# Substitutions in a nanobody designed against ribosomal protein bS20

The target was the bacterial small ribosomal subunit protein bS20.

Target sequence: MAKSKSAIKRHKQSLKRRTRNRHVRSSVRSAIKEVRSALENRNTEEAGKVLSKAASVISRAGSKGVVHRKTVARKVARLSRAVHKAAPGSA

Starting nanobody, numbered sequentially like the target: QVQLQESGGGLVQPGGSLRLSCAASGSISSFIDIGWYRQAPGKQRELVAAIVNIGGTDYADSVKGRFTISRDNAKNTVYLQMNSLKPEDTAVYYCTALSKTDYRKYWGQGTQVTVSS

This is the structural model for those sequences.
């Protein structure tokens, strides 16, 4: 009852950010899992395709401030390295 | 299809610097990642540094703070700046890339780096 209009506005914005951040974190986890699942199935072409999608999801998470920029760079690079290691050589 | 050509290797004293270049025959935007591995005599190839096309870098712990990977998209070239070189950095350095068109990895021929007094 004693809350000011600006305090109510700040609380409402905080709740919106928290919900969005949870969705973004879930998308990041799902994207990473998708790449690793393709690697476990030894489908390196699929792993490469889904890696591009995962990199976009992780980069977007960094832009929204859900994941720190250094963490985004490391997660994307490590995932890419895993795909690179599994990928077949040139014929 | 994809050709990678390394250059810039050589003999250098401990504490010295070298810059390796990896020139690609096509646009480096066609790679998921591109980077450097090295192989010392009697050892397996190990990651040195990698850069992902959409952003992000990874470095081996042994080179962090001393080596920097970068790229010049206009020249289709990736660089490895190697500072504060140590004898344990002596190896053949290979450029490698993962293509986003065929999802295959490609290797250059290698360039020798020797760090010795």
């Amino acid at each position: 009852m004693a809350k000011s209009k600006s305090a109510i506005k700040r609380h409402k914005q905080s709740l919106k950010r928290r919900t969005r951040n949870r969705h973004v974190r879930s998308s990041v986890r799902s994207a990473i899992k998708e790449v690793r699942s393709a690697l476990e199935n030894r489908n390196t072409e699929e792993a490469g395709k889904v890696l591009s999608k995962a990199a976009s999801v992780i980069s977007r998470a960094g832009s929204k401030g859900v994941v720190h920029r250094k963490t985004v760079a490391r997660k994307v690079a490590r995932l890419s390295r895993a795909v690179h290691k599994a990928a077949p050589g040139s014929a | 299809q994809v050709q990678l050509q390394e250059s810039g290797g050589g003999l250098v004293q401990p504490g010295g610097s070298l810059r390796l270049s990896c020139a690609a025959s096509g646009s480096i935007s066609s790679f998921i990642d591109i980077g450097w591995y090295r192989q010392a005599p009697g050892k397996q190839r190990e990651l040195v540094a990698a850069i992902v096309n959409i952003g992000g870098t990874d470095y081996a712990d042994s080179v962090k703070g001393r080596f920097t990977i970068s790229r010049d998209n206009a020249k289709n070239t990736v660089y490895l700046q190697m500072n504060s070189l140590k004898p344990e950095d002596t190896a053949v350095y290979y450029c490698t890339a993962l293509s986003k068109t065929d999802y295959r990895k490609y290797w250059g021929q290698g360039t020798q780096v020797t760090v010795s007094s």

All structures and binding outcomes described here were computed, not measured.

1. The CDR2 substitution D58W produced no clear change in predicted binding. The aspartate had formed a salt bridge with target R81, whereas tryptophan lay against that arginine. Aromatic contact may have compensated for the lost charge pair. The starting design remained the parent sequence.

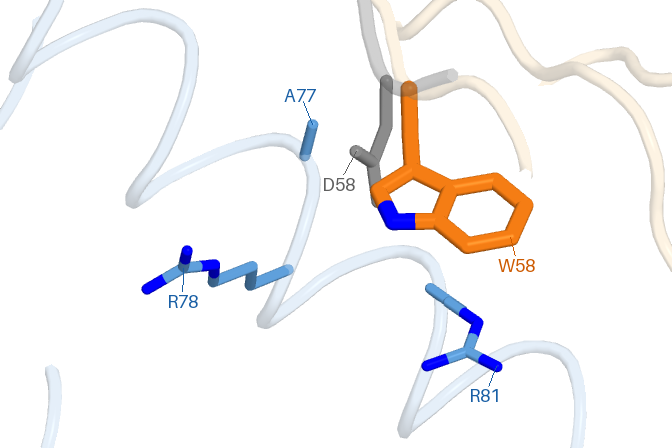
D58W near target A77, R78 and R81, with the old side chain gray, the new one orange and target residues blue. Dashes in these pictures mark polar contacts in a single prediction; some don't hold up in repeat predictions, and the text doesn't count them.

2. T57E, also in CDR2, was predicted to be tolerated, without benefit, and was not kept. Threonine had only grazed target A73 and A77, and glutamate grazed A77 alone, so the added charge apparently found no partner.

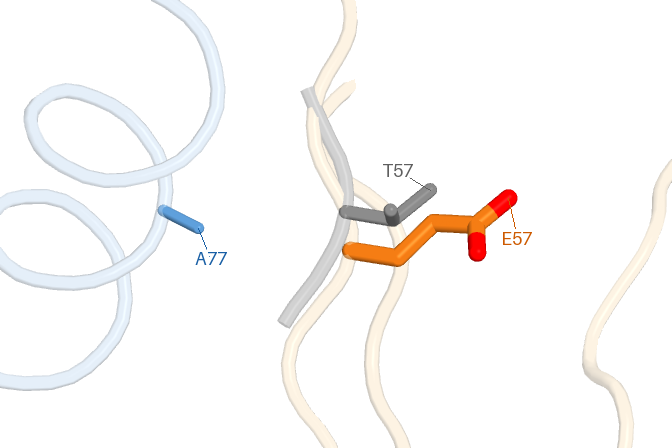
T57E beside target A77.

3. In CDR3, Y103K was disfavored by the calculation. The tyrosine had rested on target E45, G48 and K49, and the variant could not be placed reliably. Glycine leaves a helix surface open to a flat ring, which a flexible lysine would probably cover less well.

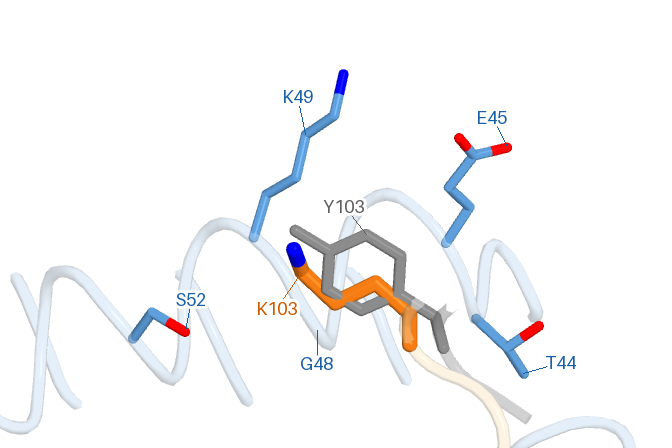
Y103K with target E45, G48, K49 and S52.

4. Combining Y103K with K105D gave a large predicted loss and an uncertain binding geometry. Besides the contacts of Y103, the parent had CDR3 residue K105 lying along target H84, A87 and P88 and hydrogen bonding to the backbone of K85. The loss exceeded that of Y103K alone, suggesting that a short, acidic side chain could not do this job.

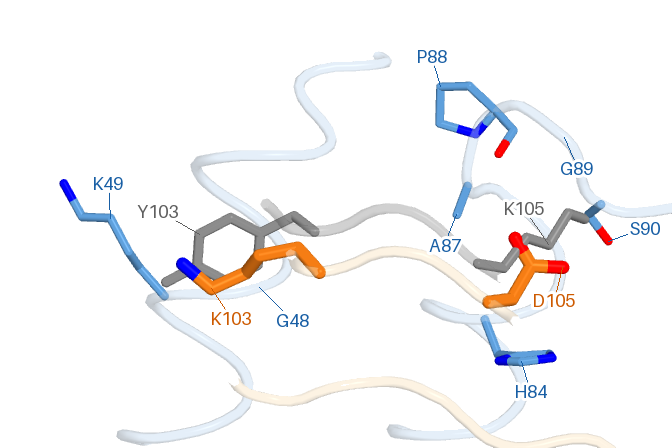
K105D and Y103K with target G48, K49, H84 and A87 to S90.

5. L98Q was predicted to be severely damaging. This CDR3 leucine had nestled against V83 and H84 near the end of a target helix. No dependable placement emerged for the variant, but a polar amide would plausibly be a poor neighbor for valine.

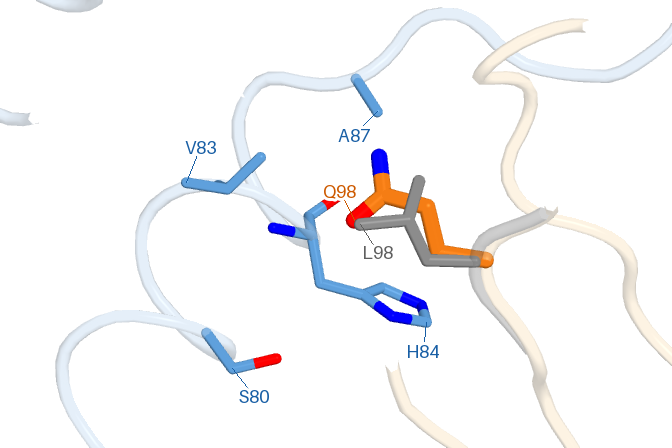
L98Q laid onto the earlier design's pose, near target S80, V83 and H84.

6. L98W was also strongly disfavored by the calculation, again leaving the arrangement unresolved. Tryptophan is hydrophobic but much larger than leucine. Together, the two variants suggested that the site against target V83 and H84 selected for size as well as nonpolar character.

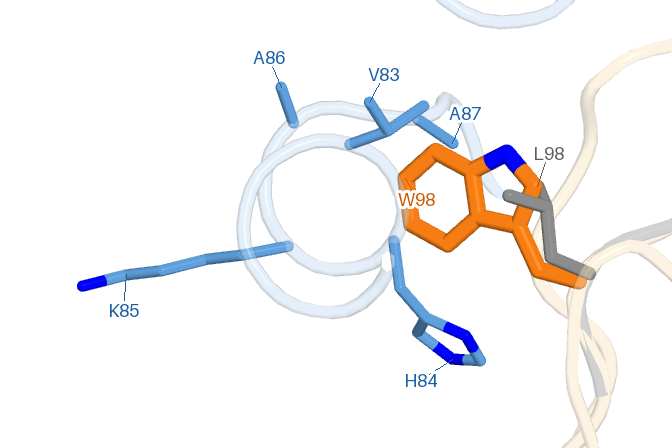
L98W laid onto the earlier design's pose, near target V83 to A87.

7. G56A in CDR2 was predicted to boost binding. Glycine had been at the edge of contact with target A73 and A77, while alanine sat directly against A73. The added methyl group probably filled a small gap and may also have steadied the loop. This variant became the parent sequence.

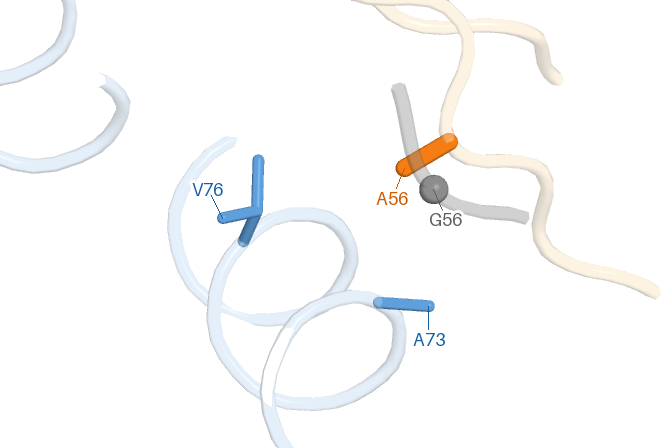
G56A with target A73 and V76.

8. The pair D33E and A97P was expected to hurt binding greatly. D33 in CDR1 had hydrogen bonded to target S80 and H84, while A97 in CDR3 had only brushed H84. The variant had no trustworthy modelled position. Either a displaced carboxylate or a backbone constrained by proline could have been responsible.

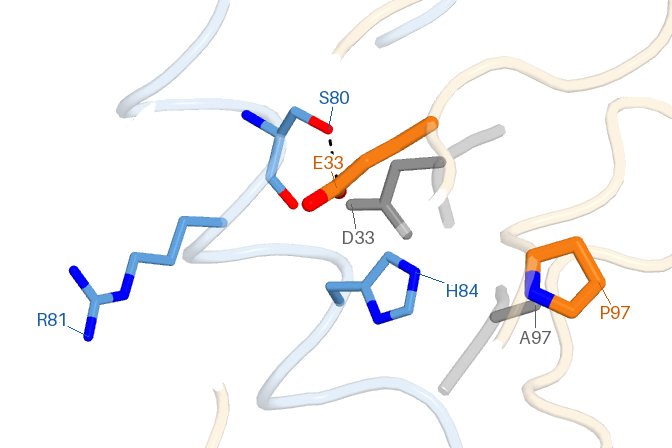
D33E and A97P near target S80, R81 and H84.

9. D33E alone also brought a large predicted loss, with no reliable placement, so the proline was not needed to explain the previous result. Glutamate retains the charge but adds a methylene group. The bonds to target S80 and H84 therefore seemed to require the shorter reach of aspartate.

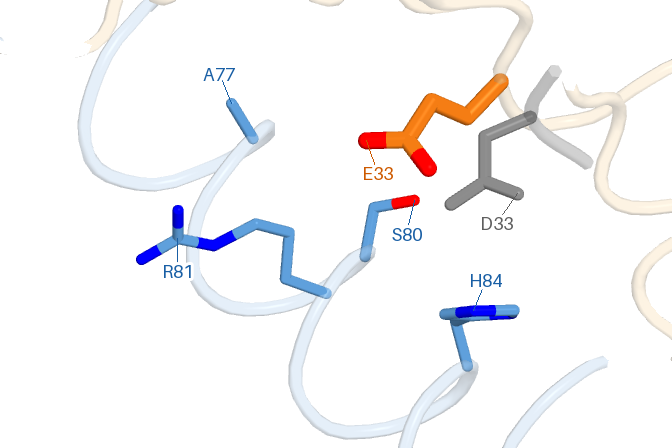
D33E near target A77, S80, R81 and H84.

10. D58Y was favored by the calculation. In the parent, the aspartate had touched target A77 and paired with R81. Tyrosine gave up the salt bridge but spread across A77, S80 and R81, while nanobody framework residue Y37 gained contact with target H84. Broader coverage of the helix apparently outweighed the charge pair, and the parent sequence now carried G56A and D58Y.

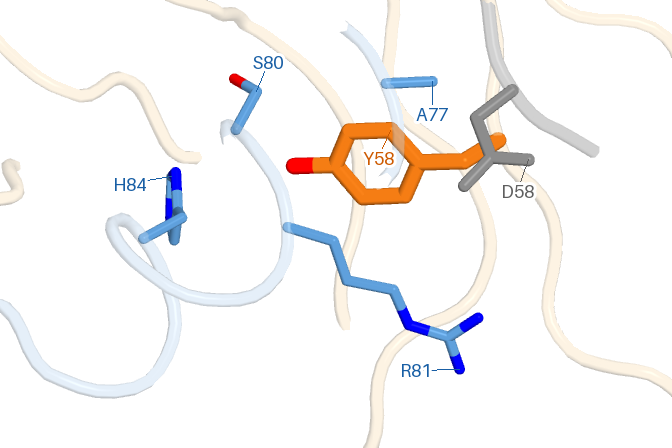
D58Y with target A77, S80, R81 and H84.

11. Together, D33L and Y106H were predicted to diminish binding sharply. Leucine touched target S80 but could not reproduce the aspartate's hydrogen bonds to S80 and H84. In CDR3, histidine failed to maintain the tyrosine's contact with target S90, and elsewhere nanobody L98 lost target H84. The missing hydrogen bonds were a likely cause, although neither substitution was tested alone.

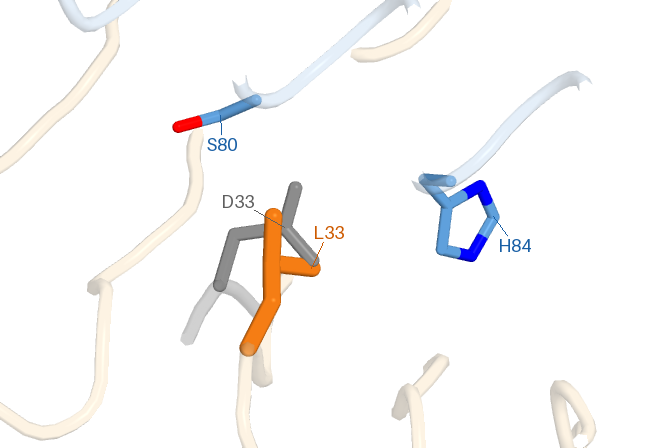
D33L with target S80 and H84.

12. A large predicted loss followed V52W in CDR2. The valine had fitted against target V76 and S80, and the variant could not be positioned with confidence. A bulky indole probably had too little room against this helix face.

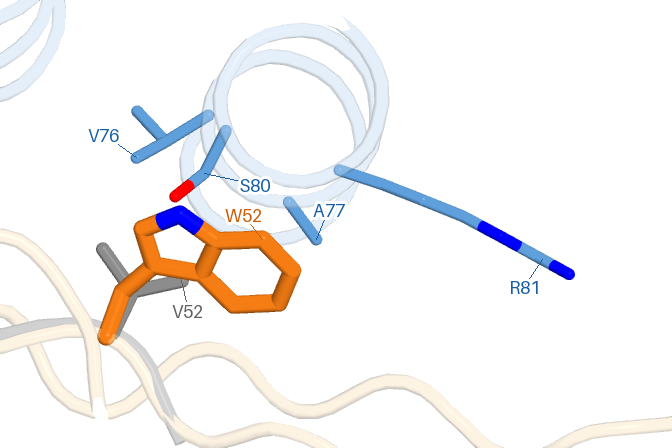
V52W laid onto the earlier design's pose, near target V76, A77, S80 and R81.

13. Y59I in CDR2 was predicted to be highly damaging. Tyrosine had only skimmed target R81, and isoleucine made no persistent contact. However, nanobody I54, Y58 and R104 lost their respective contacts with target V76, S80 and S90. The aromatic ring may thus have supported the nanobody's binding surface indirectly.

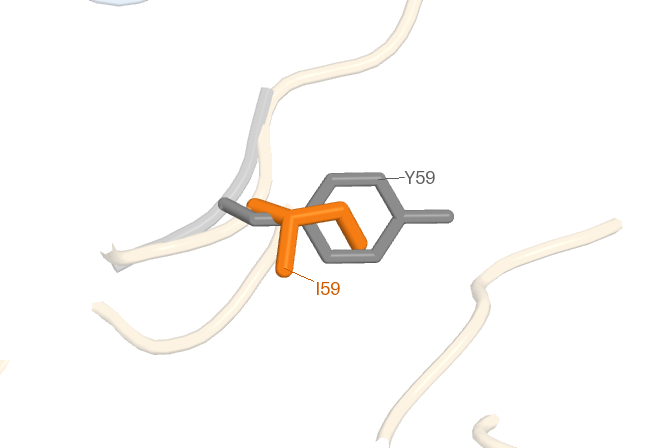
Y59I, with the old binder laid onto the new pose and no target residue close enough to be drawn.

14. Y106K was roughly neutral in the calculation and was not adopted. Lysine lost the tyrosine's contact with target S90, and nanobody T96 and R104 lost hydrogen bonds. Meanwhile nanobody W107 reached target S90 and A91, and L47 reached target K85, possibly offsetting those losses.

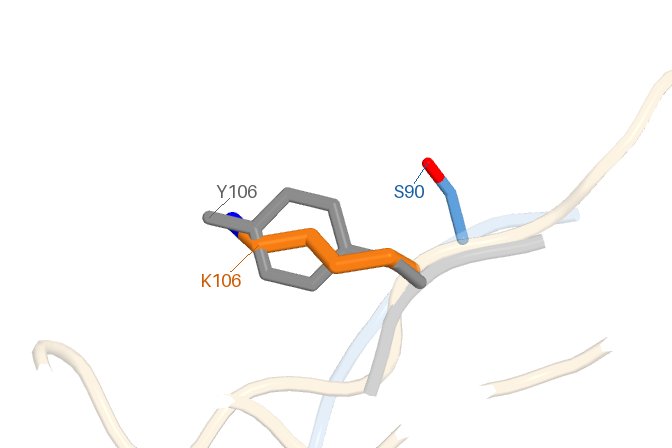
Y106K beside target S90.

15. Y59W with A97I gave a predicted gain. Where tyrosine had made only marginal contact, the backbone of W59 hydrogen bonded to target R81. I97, like the alanine before it, scarcely reached target H84. The larger side chains may have helped position the loops, but their contributions could not be separated. Both were carried into the parent sequence.

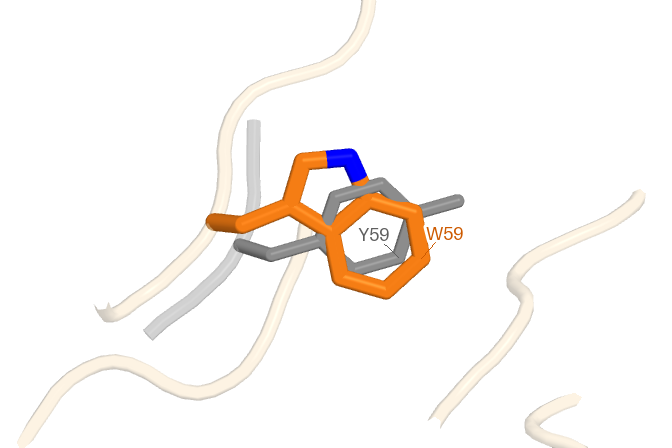
Y59W, with no target residue close enough to be drawn.

16. K100S in CDR3 left predicted binding essentially unchanged, and the parent was retained. Lysine had made glancing contact with target S52 and serine made none consistently, so this position seemed to contribute little.

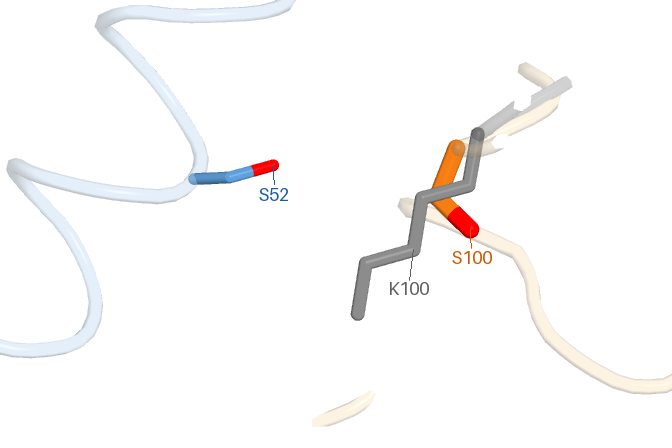
K100S near target S52.

17. Y58A was expected to hurt binding. Alanine touched target V76 and A77 but gave up the ring's contacts with S80 and R81. The nanobody shifted, and its D33 lost the hydrogen bond to target H84. The tyrosine had apparently helped hold neighboring interactions in register.

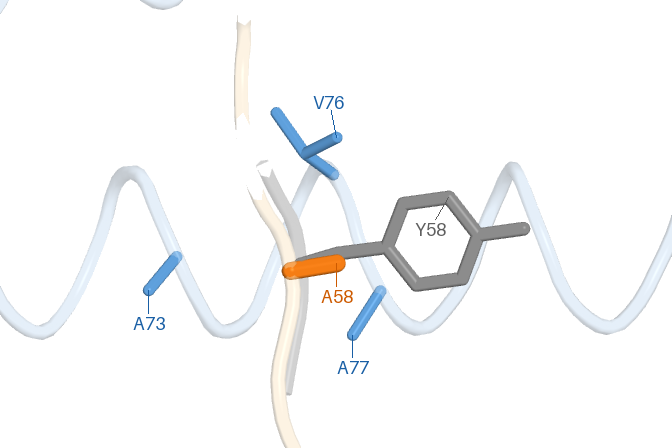
Y58A, with the old binder laid onto the new pose, near target A73, V76 and A77.

18. The CDR3 substitutions T96I and K105R were heavily disfavored by the calculation. Isoleucine, lacking a hydroxyl, lost the threonine's hydrogen bond and close fit to target H84. Arginine kept bonds to the target backbone at H84 and A87, but lost the one at K85 and the lysine's snug packing. Nanobody W59 also lost its bond to target R81. Either substitution could have accounted for the result.

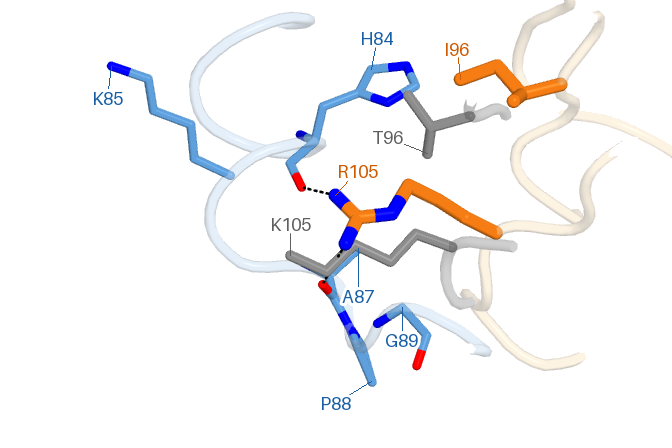
K105R and T96I with target H84, K85, A87, P88 and G89.

19. Y58W was predicted to diminish binding substantially. Tryptophan kept contact with target A77 and R81 but lost S80, and nanobody W59 lost its backbone bond to target R81. Tryptophan had matched aspartate in the starting design, but here it replaced tyrosine, which apparently fitted the helix better than either.

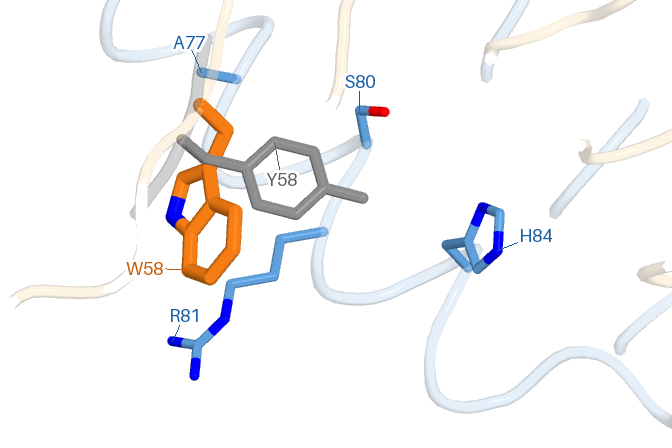
Y58W with target A77, S80, R81 and H84.

The best design was variant 15, carrying G56A, D58Y, Y59W and A97I. It was strongly favored over the starting nanobody by the calculation, although its modelled interface was only moderately certain.

Final sequence: QVQLQESGGGLVQPGGSLRLSCAASGSISSFIDIGWYRQAPGKQRELVAAIVNIGATYWADSVKGRFTISRDNAKNTVYLQMNSLKPEDTAVYYCTILSKTDYRKYWGQGTQVTVSS

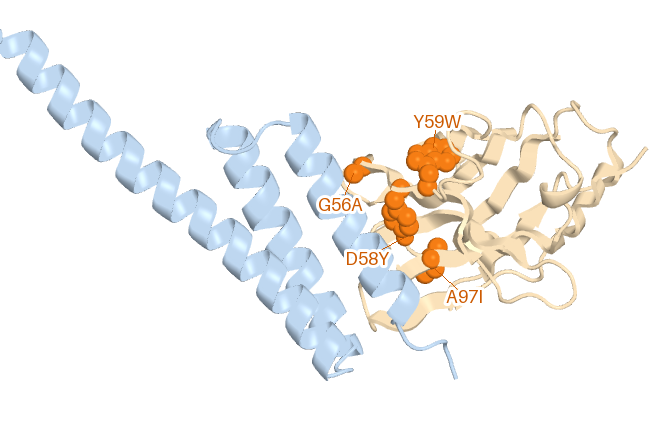
The final complex, with the target pale blue, the nanobody pale orange and side chains that differ from the start as orange spheres.

The predictions favored a close fit to the target helix from A73 to K85. On the nanobody, this meant alanine at 56 against target A73, a compact valine at 52 against target S80, and tyrosine at 58 across target A77, S80 and R81. Around target H84, they favored the short hydrogen-bonding side chains of nanobody D33 and T96 and the medium-sized hydrophobic L98, with the evidence for T96 coming from a double substitution. Nanobody Y103 covered the target's E45, G48 and K49, while K105 bonded to the backbone at the helix end and in the following loop. An aromatic residue at nanobody position 59 appeared to provide indirect support.

Nanobody positions 57, 100 and 106 each tolerated a substitution. The predictions argued against extra bulk at 52 or 98, a polar residue at 98, a longer or nonpolar residue at 33, an acid at 105, and replacement of the tyrosines at 58 and 103.